Walking a minibinder across the surface of a ComF family protein

The target is a ComF family protein from Gammaproteobacteria, and the sequence shown may be only one domain of it. The family is named for a protein linked to DNA uptake in naturally competent bacteria.

Target sequence: MTVNSWLRSAQSIAYPPHCLLCGAPGQPDRDLCAGCDHDLPRLGDICATCALPLPGATATRCARCLQTPPPQDAAVAALDYAAPVDWLITRLKFSRQVSHGPLLAALLADRLAAAGTDADMLVPVPLHPRRRRERGFNQAAEIAAGLRRHLGVPVRPDLAMRRRETGHQADLPARERAANVRGAFRVAAPVAGYRIAVVDDVITTGHTVAELARTLIAAGADRVEVWAPARAPAPGGRQ

The binder is a minibinder of 73 residues, built from three helices with a short loop leading into the first.

Starting binder sequence: MALRELTAEERKALREYLRFEAQVELELERLGIYDERIIYDAMYRAYKAYARKLPEKYRRVVERHFRRVYGRR

Structure prediction before any mutation:
Amino acid sequence: MTVNSWLRSAQSIAYPPHCLLCGAPGQPDRDLCAGCDHDLPRLGDICATCALPLPGATATRCARCLQTPPPQDAAVAALDYAAPVDWLITRLKFSRQVSHGPLLAALLADRLAAAGTDADMLVPVPLHPRRRRERGFNQAAEIAAGLRRHLGVPVRPDLAMRRRETGHQADLPARERAANVRGAFRVAAPVAGYRIAVVDDVITTGHTVAELARTLIAAGADRVEVWAPARAPAPGGRQ
Amino acid sequence: MALRELTAEERKALREYLRFEAQVELELERLGIYDERIIYDAMYRAYKAYARKLPEKYRRVVERHFRRVYGRR
């Protein structure tokens, strides 16, 4: 019965972790009870370069990544974008529930530890200008901040910026509009020789994270991976 | 002050409701609705309609969640 034991007990009484889903007592190190944690839709096997689920597959990459390799060296996601994960992310985006960021980061950190991945810095995807105007904060940055606590890897939101000339992209030829994320980013600080993890909240089509990864690699990054707590299924449509 | 743990069946009912709740929020965003009072009224009406269709034992789970998340007195 040390002073540290008493302080830990007092902290739990004053600021007890709560399950963000059901409100019951949380686990010691995350805002999620054991039952809700057990029920999470964790991903099994995933595509090594876009994190698409590969149920029962013998391949390490999905058909699209085999046909058209993306620029990133790897991708990791922890959860299927299904209930309750879709709710956690929607609330983070729409209702500014920043407390969901640390939980999503902890769940992603568990997956990253199992994968044995490594990075010198974390680069959150900059908000699209339309979303920044409507929401006022960056969900990817909240998740990256949580990952820093788990991994000890610094966050560099200053490294990547959206170009201000987004309006002029609407005047591009139809072919370039279909690709629409090309040239969306610039690198604002040296990246040569570094291993970089691009962080986003959900990988959907993967086009945005791929374009940021391409930009960082072209600027001399030694390795670029893509990390997100959730992966949405790729619809039959392209993007 | 901590709320009791839910059973597995109660957690499943909550997850199904959370999917519905997220869909309502996404529809409000698609319609360009950001006024907090309008959002609350829409969410409250949606919650009430959903909860009426639940067995009594699960209505309390959904009500407990709604009160906790939407700033209930």

The site on the target combines a loop, running from L20 to P25, with helical surface around G35 to D39 and W87 to F94, and reaches as far as E134. In the starting model, the binder's N-terminal loop lay along the target's loop. Helix 1 of the binder crossed the helical surface, and helix 3 touched both regions. The site is mixed in character: the target's C22, W87 and F94 offer nonpolar surface, while its D39, R91 and E134 carry charge.

The structures and the outcomes here were all computed, not measured. Each effect is a structure prediction model's judgment of the interface, and no experiment has confirmed any of them. Every mutant was compared with the parent sequence, meaning the best design so far, and an edit was carried forward only when its mutant became the new parent.

The first mutant carried L3Y, in the binder's N-terminal loop. Under this edit, binding to the target was predicted to be far worse, so the parent sequence stayed as it was. L3 had rested against the target's G23. With tyrosine there, the model gave no placement reliable enough to read contacts from. A plausible inference is that the larger, more polar side chain did not suit the spot leucine had filled.

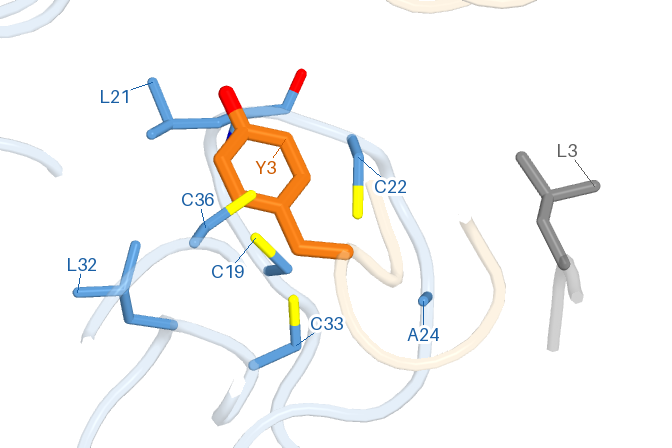
Close-up of L3Y laid onto the earlier design's pose, with the old side chain in gray, the new one in orange and target residues including C22, A24 and C36 in blue. Here and below, any dashes link polar atoms that lie close in one sampled model; the text goes by what most predictions agree on, which may be fewer bonds.

The next mutant carried R15E, on helix 1 of the binder. It was classed, by prediction, as strongly affinity-reducing, and the parent sequence was kept. R15 had formed a salt bridge with the target's D39 and packed against D39 and P84. No dependable pose emerged for the glutamate version. The likely reason is charge: the edit set a negative side chain where a positive one had faced an aspartate.

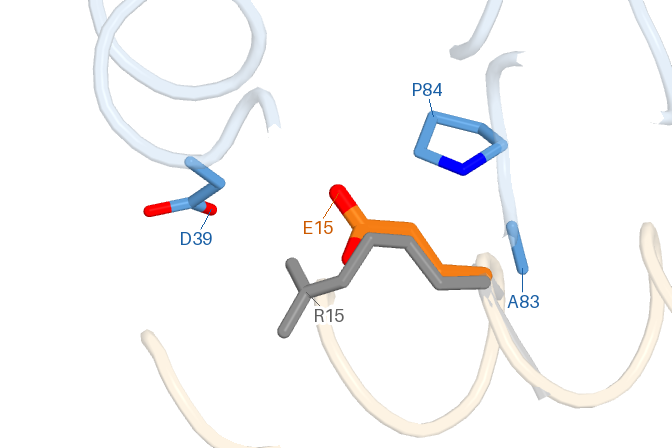
Close-up of R15E laid onto the earlier design's pose, with target residues D39, A83 and P84.

Another mutant returned to the N-terminal loop with L3I. The target was expected to associate less readily with this variant than with the parent sequence, which therefore remained. The contact moved from the target's G23, where L3 had packed, to the neighboring A24. Isoleucine is as greasy as leucine and the same size, so the difference probably lies in its shape, which is branched closer to the backbone.

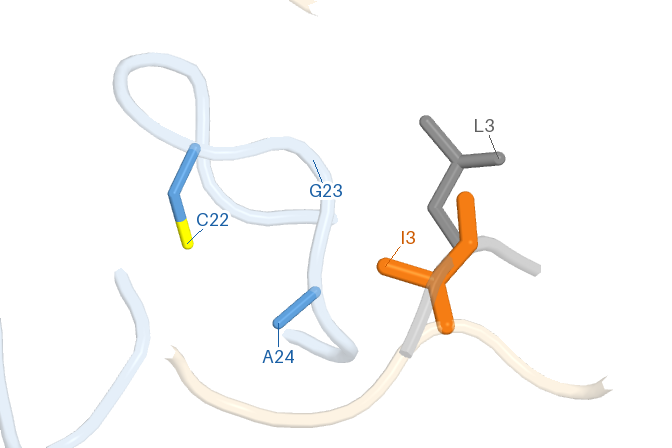
Close-up of L3I, with target residues C22, G23 and A24.

One position earlier in the same loop, a mutant carried A2I. The variant showed essentially unchanged predicted binding to the target, and the parent sequence stayed in place. Both alanine and isoleucine packed against the target's P25. The extra nonpolar bulk was apparently tolerated here without earning anything.

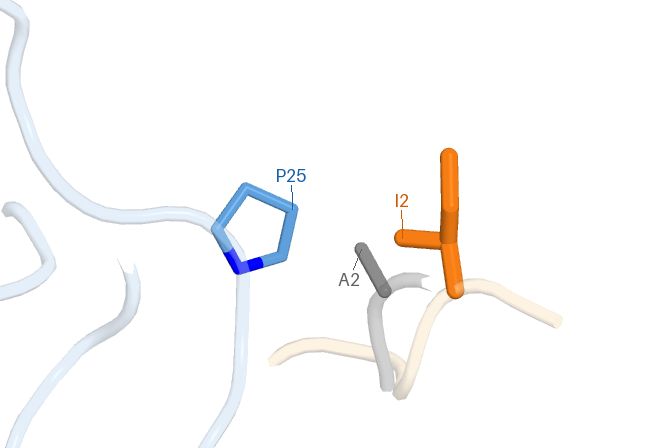
Close-up of A2I, with target residue P25.

The next mutant carried E29K, toward the end of helix 1. Affinity of the binder for the target, with the parent sequence as reference, was predicted to decrease, and the edit was dropped. E29 had packed on the target's F94 while sitting near E134, a residue of like charge. Lysine instead formed a salt bridge with the target's E142, but the whole binder had settled into a different pose. Because so much moved at once, the contacts do not show what the lysine itself cost.

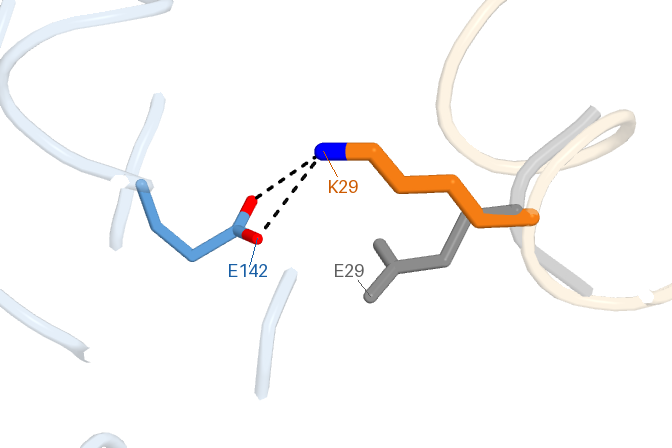
Close-up of E29K, with the old binder laid onto the new pose and target residue E142.

The following mutant carried L6Q, in the binder's N-terminal loop. Under this edit, binding to the target was predicted to be worse, and the parent sequence was retained. Leucine and glutamine both packed on the target's C22, and the binder's H65 even gained a hydrogen bond to the backbone of the target's L21. That gain evidently did not compensate. Perhaps a polar side chain was simply a poorer partner for this contact than a nonpolar one.

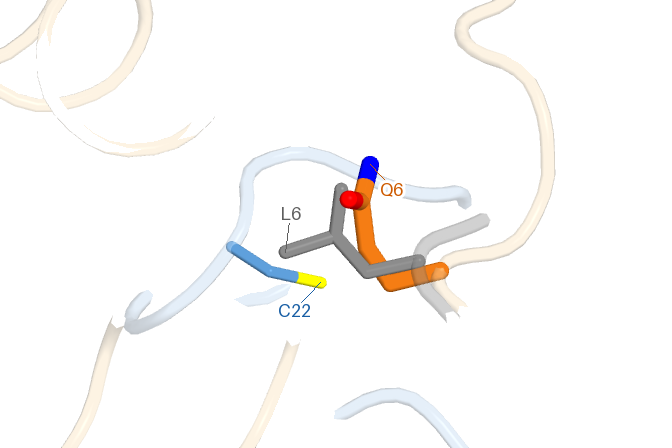
Close-up of L6Q, with target residue C22.

A mutant with L14D tested helix 1 where it, too, met C22. It was classed as strongly affinity-reducing in the predictions, so the parent sequence went on unchanged. L14 had packed on the target's C22, whereas the aspartate version had no pose firm enough to interpret. The inference is that a charged group fitted badly where a greasy one had been in contact.

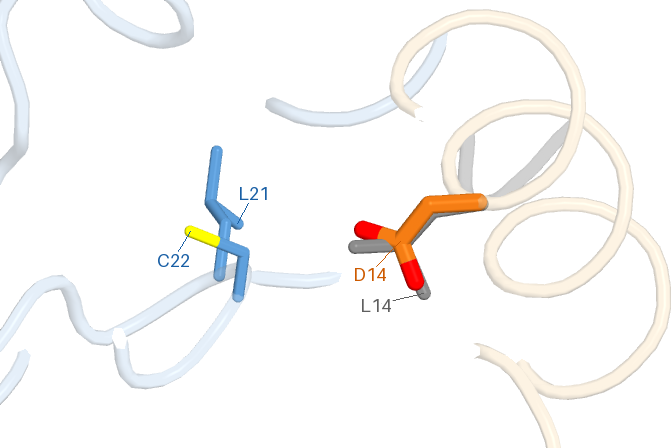
Close-up of L14D laid onto the earlier design's pose, with target residues L21 and C22.

The next mutant combined R4K, in the N-terminal loop, with L18I, on helix 1. The target was expected to associate far less readily with this variant than with the parent sequence, and neither edit was kept. R4 had only grazed the target's A24, while L18 had packed on W87. The model offered no trustworthy pose for the pair. Both swaps are conservative, and nothing here separates their effects, so the cause remains open.

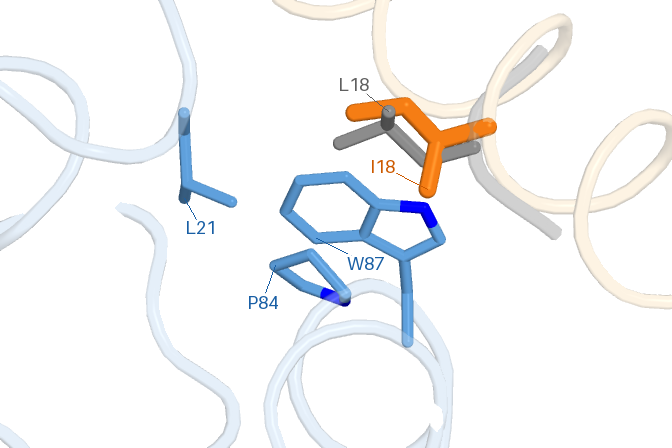
Close-up of L18I, with target residues L21, P84 and W87.

Another helix 1 mutant carried R11H. The variant showed greatly reduced predicted binding to the target, and the parent sequence was kept. R11 had been busy: it formed a salt bridge with the target's D39, hydrogen-bonded to the backbone of G35, and packed on G35 and C36. No reliable pose was available for histidine. Being shorter and much less often positively charged, it probably could not replace that set of contacts.

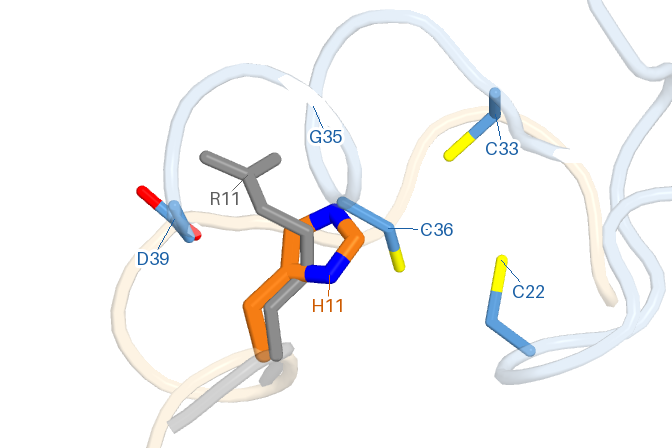
Close-up of R11H, with target residues including G35, C36 and D39.

The next mutant carried E29D, at the helix 1 position tried earlier with lysine. Affinity of the binder for the target, with the parent sequence as reference, was predicted to increase greatly, and this mutant became the new parent. Aspartate still packed on the target's F94, as glutamate had, but it also formed a salt bridge with R131. The negative charge was the same and the side chain shorter, which may have let it pair with the arginine rather than sit near E134.

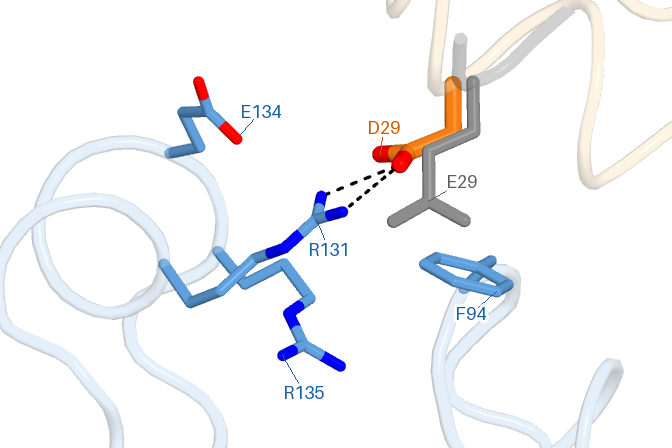
Close-up of E29D, with target residues F94, R131, E134 and R135.

On this new background, a mutant combined R15E with E21L, both on helix 1. Under these edits, binding to the target was predicted to be far worse, so both were dropped. E15 lost the salt bridge to the target's D39 and kept only its packing on P84. L21 lost a hydrogen bond to W87 and merely brushed it. Elsewhere, the binder's R11 gave up its hydrogen bond to the backbone of G35. Charge repulsion at D39 is a reasonable suspect, since R15E had fared just as badly alone in the starting background, but the share owed to E21L is unknown.

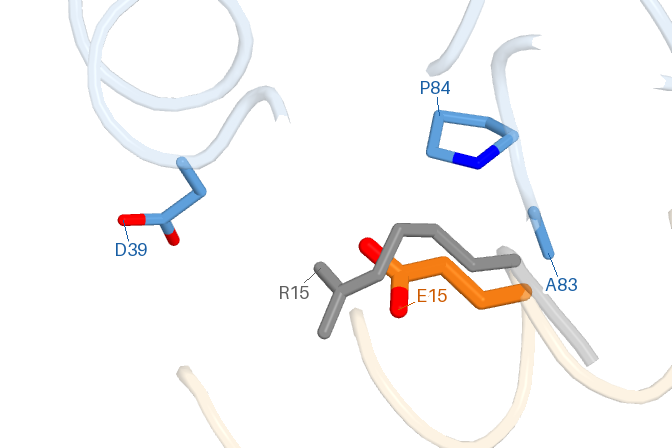
Close-up of R15E, with target residues D39, A83 and P84.

The next mutant carried L3F, in the N-terminal loop. It was classed as affinity-reducing by the model, and the parent sequence stood. Phenylalanine kept both the packing on the target's G23 and the backbone-to-backbone hydrogen bond with it, and the binder's E25 gained a hydrogen bond to the backbone of S95. These contacts do not explain the loss. The ring's greater size is one possible reason.

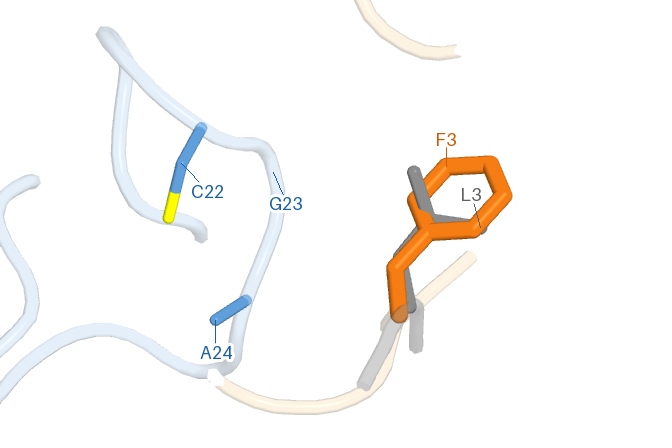
Close-up of L3F, with target residues C22, G23 and A24.

Another mutant joined A2P, at the start of the binder, to Y70H, on helix 3. The target was expected to associate more readily with this variant than with the parent sequence, and both edits were carried forward. P2 packed on the target's P25 just as A2 had. H70 lost the hydrogen bond that Y70 had made to R91 and was left with only a slight touch. The contacts therefore do not account for the gain, and it cannot be assigned to either edit.

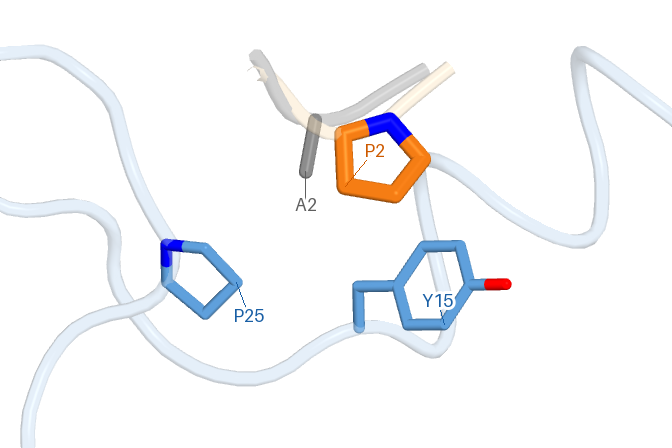
Close-up of A2P, with target residues Y15 and P25.

The next mutant paired E5V, in the N-terminal loop, with D29E, on helix 1. The variant showed roughly unchanged predicted binding to the target, so the parent sequence kept E5 and D29. V5 made only light contact with the target's A24 and P25, where E5 had packed on A24. E29 still packed on F94 but lost the salt bridge to R131. Small packing gains appeared elsewhere, such as P2 against H18. Costs and gains may have offset each other, though the pair cannot show this.

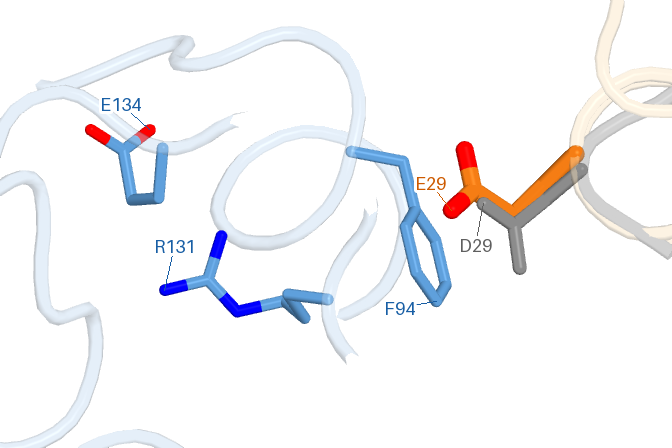
Close-up of D29E, with target residues F94, R131 and E134.

A further helix 1 mutant carried E25Y. Affinity of the binder for the target, with the parent sequence as reference, was predicted to increase, and the edit joined the parent. E25 had formed a salt bridge with the target's R91, hydrogen-bonded to S95, and packed on T90 and F94. Y25 gave up the salt bridge but hydrogen-bonded to R91 and packed on W87, T90, R91 and F94. The broad aromatic ring probably suited this largely nonpolar patch better than a charged side chain.

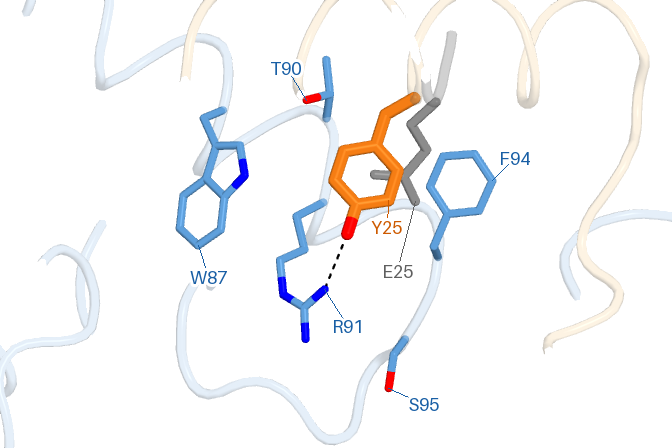
Close-up of E25Y, with target residues W87, T90, R91, F94 and S95.

The next mutant carried D29V, again on helix 1. Under this edit, binding to the target was predicted to be worse, and the parent sequence was retained. In that parent, D29 formed salt bridges with the target's K93 and R135, and its backbone hydrogen-bonded to R131. Valine preserved only the packing on F94. Losing a negative charge among several positive ones is the likeliest reason.

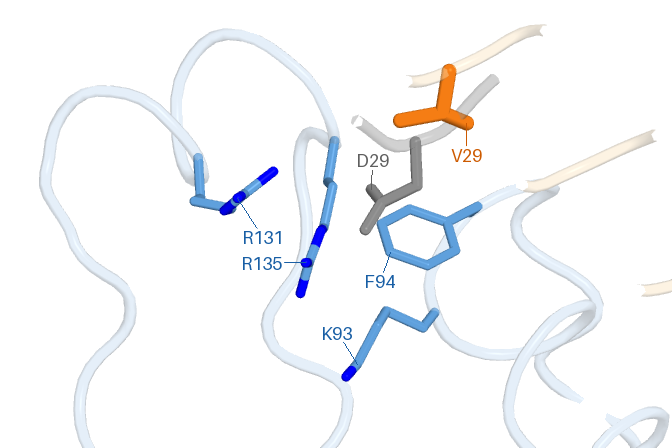
Close-up of D29V, with target residues K93, F94, R131 and R135.

Another mutant carried L18R, on helix 1. It was classed as strongly affinity-reducing by prediction, and the parent sequence was unchanged. L18 had packed on the target's W87. R18 still did, and it added packing on L21 and a hydrogen bond to that residue's backbone. Meanwhile, the binder's R64 lost its hydrogen bond to the backbone of C22, and Y25 lost its packing on T90. A charged side chain was probably a poor replacement for a nonpolar one here, despite the new contacts.

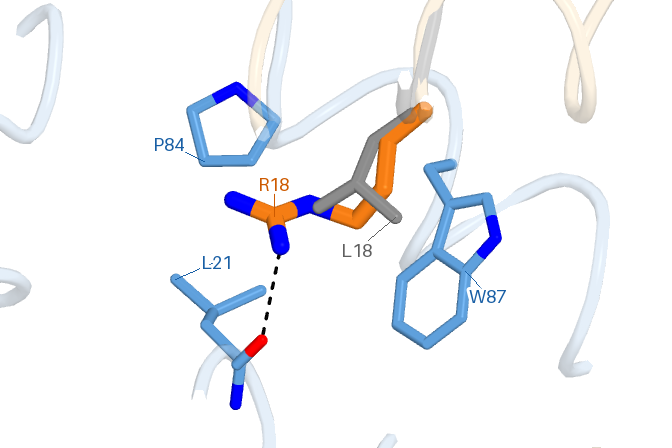
Close-up of L18R, with target residues L21, P84 and W87.

The overall best design was therefore the parent carrying A2P, E25Y, E29D and Y70H, predicted to bind far better than the starting binder.

Final binder sequence: MPLRELTAEERKALREYLRFEAQVYLELDRLGIYDERIIYDAMYRAYKAYARKLPEKYRRVVERHFRRVHGRR

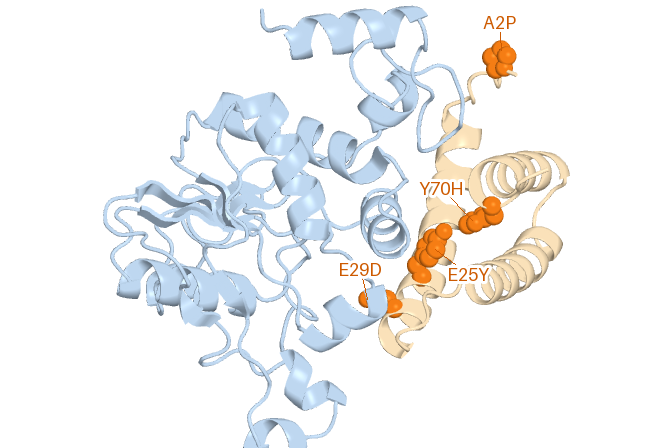
The whole final complex, with the target in pale blue, the binder in pale orange and the side chains that differ from the start as orange spheres.

Taken together, the predictions favor a binder that matches this target's nonpolar and charged patches separately. Against the target's loop around C22 and G23, they favor leucine at binder positions 3, 6 and 14. Tyrosine, phenylalanine and isoleucine all fell short at position 3, as did glutamine at 6 and aspartate at 14. Position 2, facing P25, looks more forgiving: isoleucine was neutral, and proline arrived in a successful pair.

Near the target's D39, the predictions favor arginine at positions 11 and 15, and a negative charge at 15 is best avoided. Leucine at 18 suits W87. Arginine there was far worse, while isoleucine was tried only alongside another edit. At position 25, a tyrosine spanning W87 to F94 was preferred to glutamate.

Position 29 favors a short acid, near the target's K93, R131 and R135. Lysine and valine both did worse, and aspartate far outdid glutamate in the starting background, although a later return to glutamate, made together with E5V, changed little. The value of Y70H likewise remains unsettled, because it was never tested apart from A2P.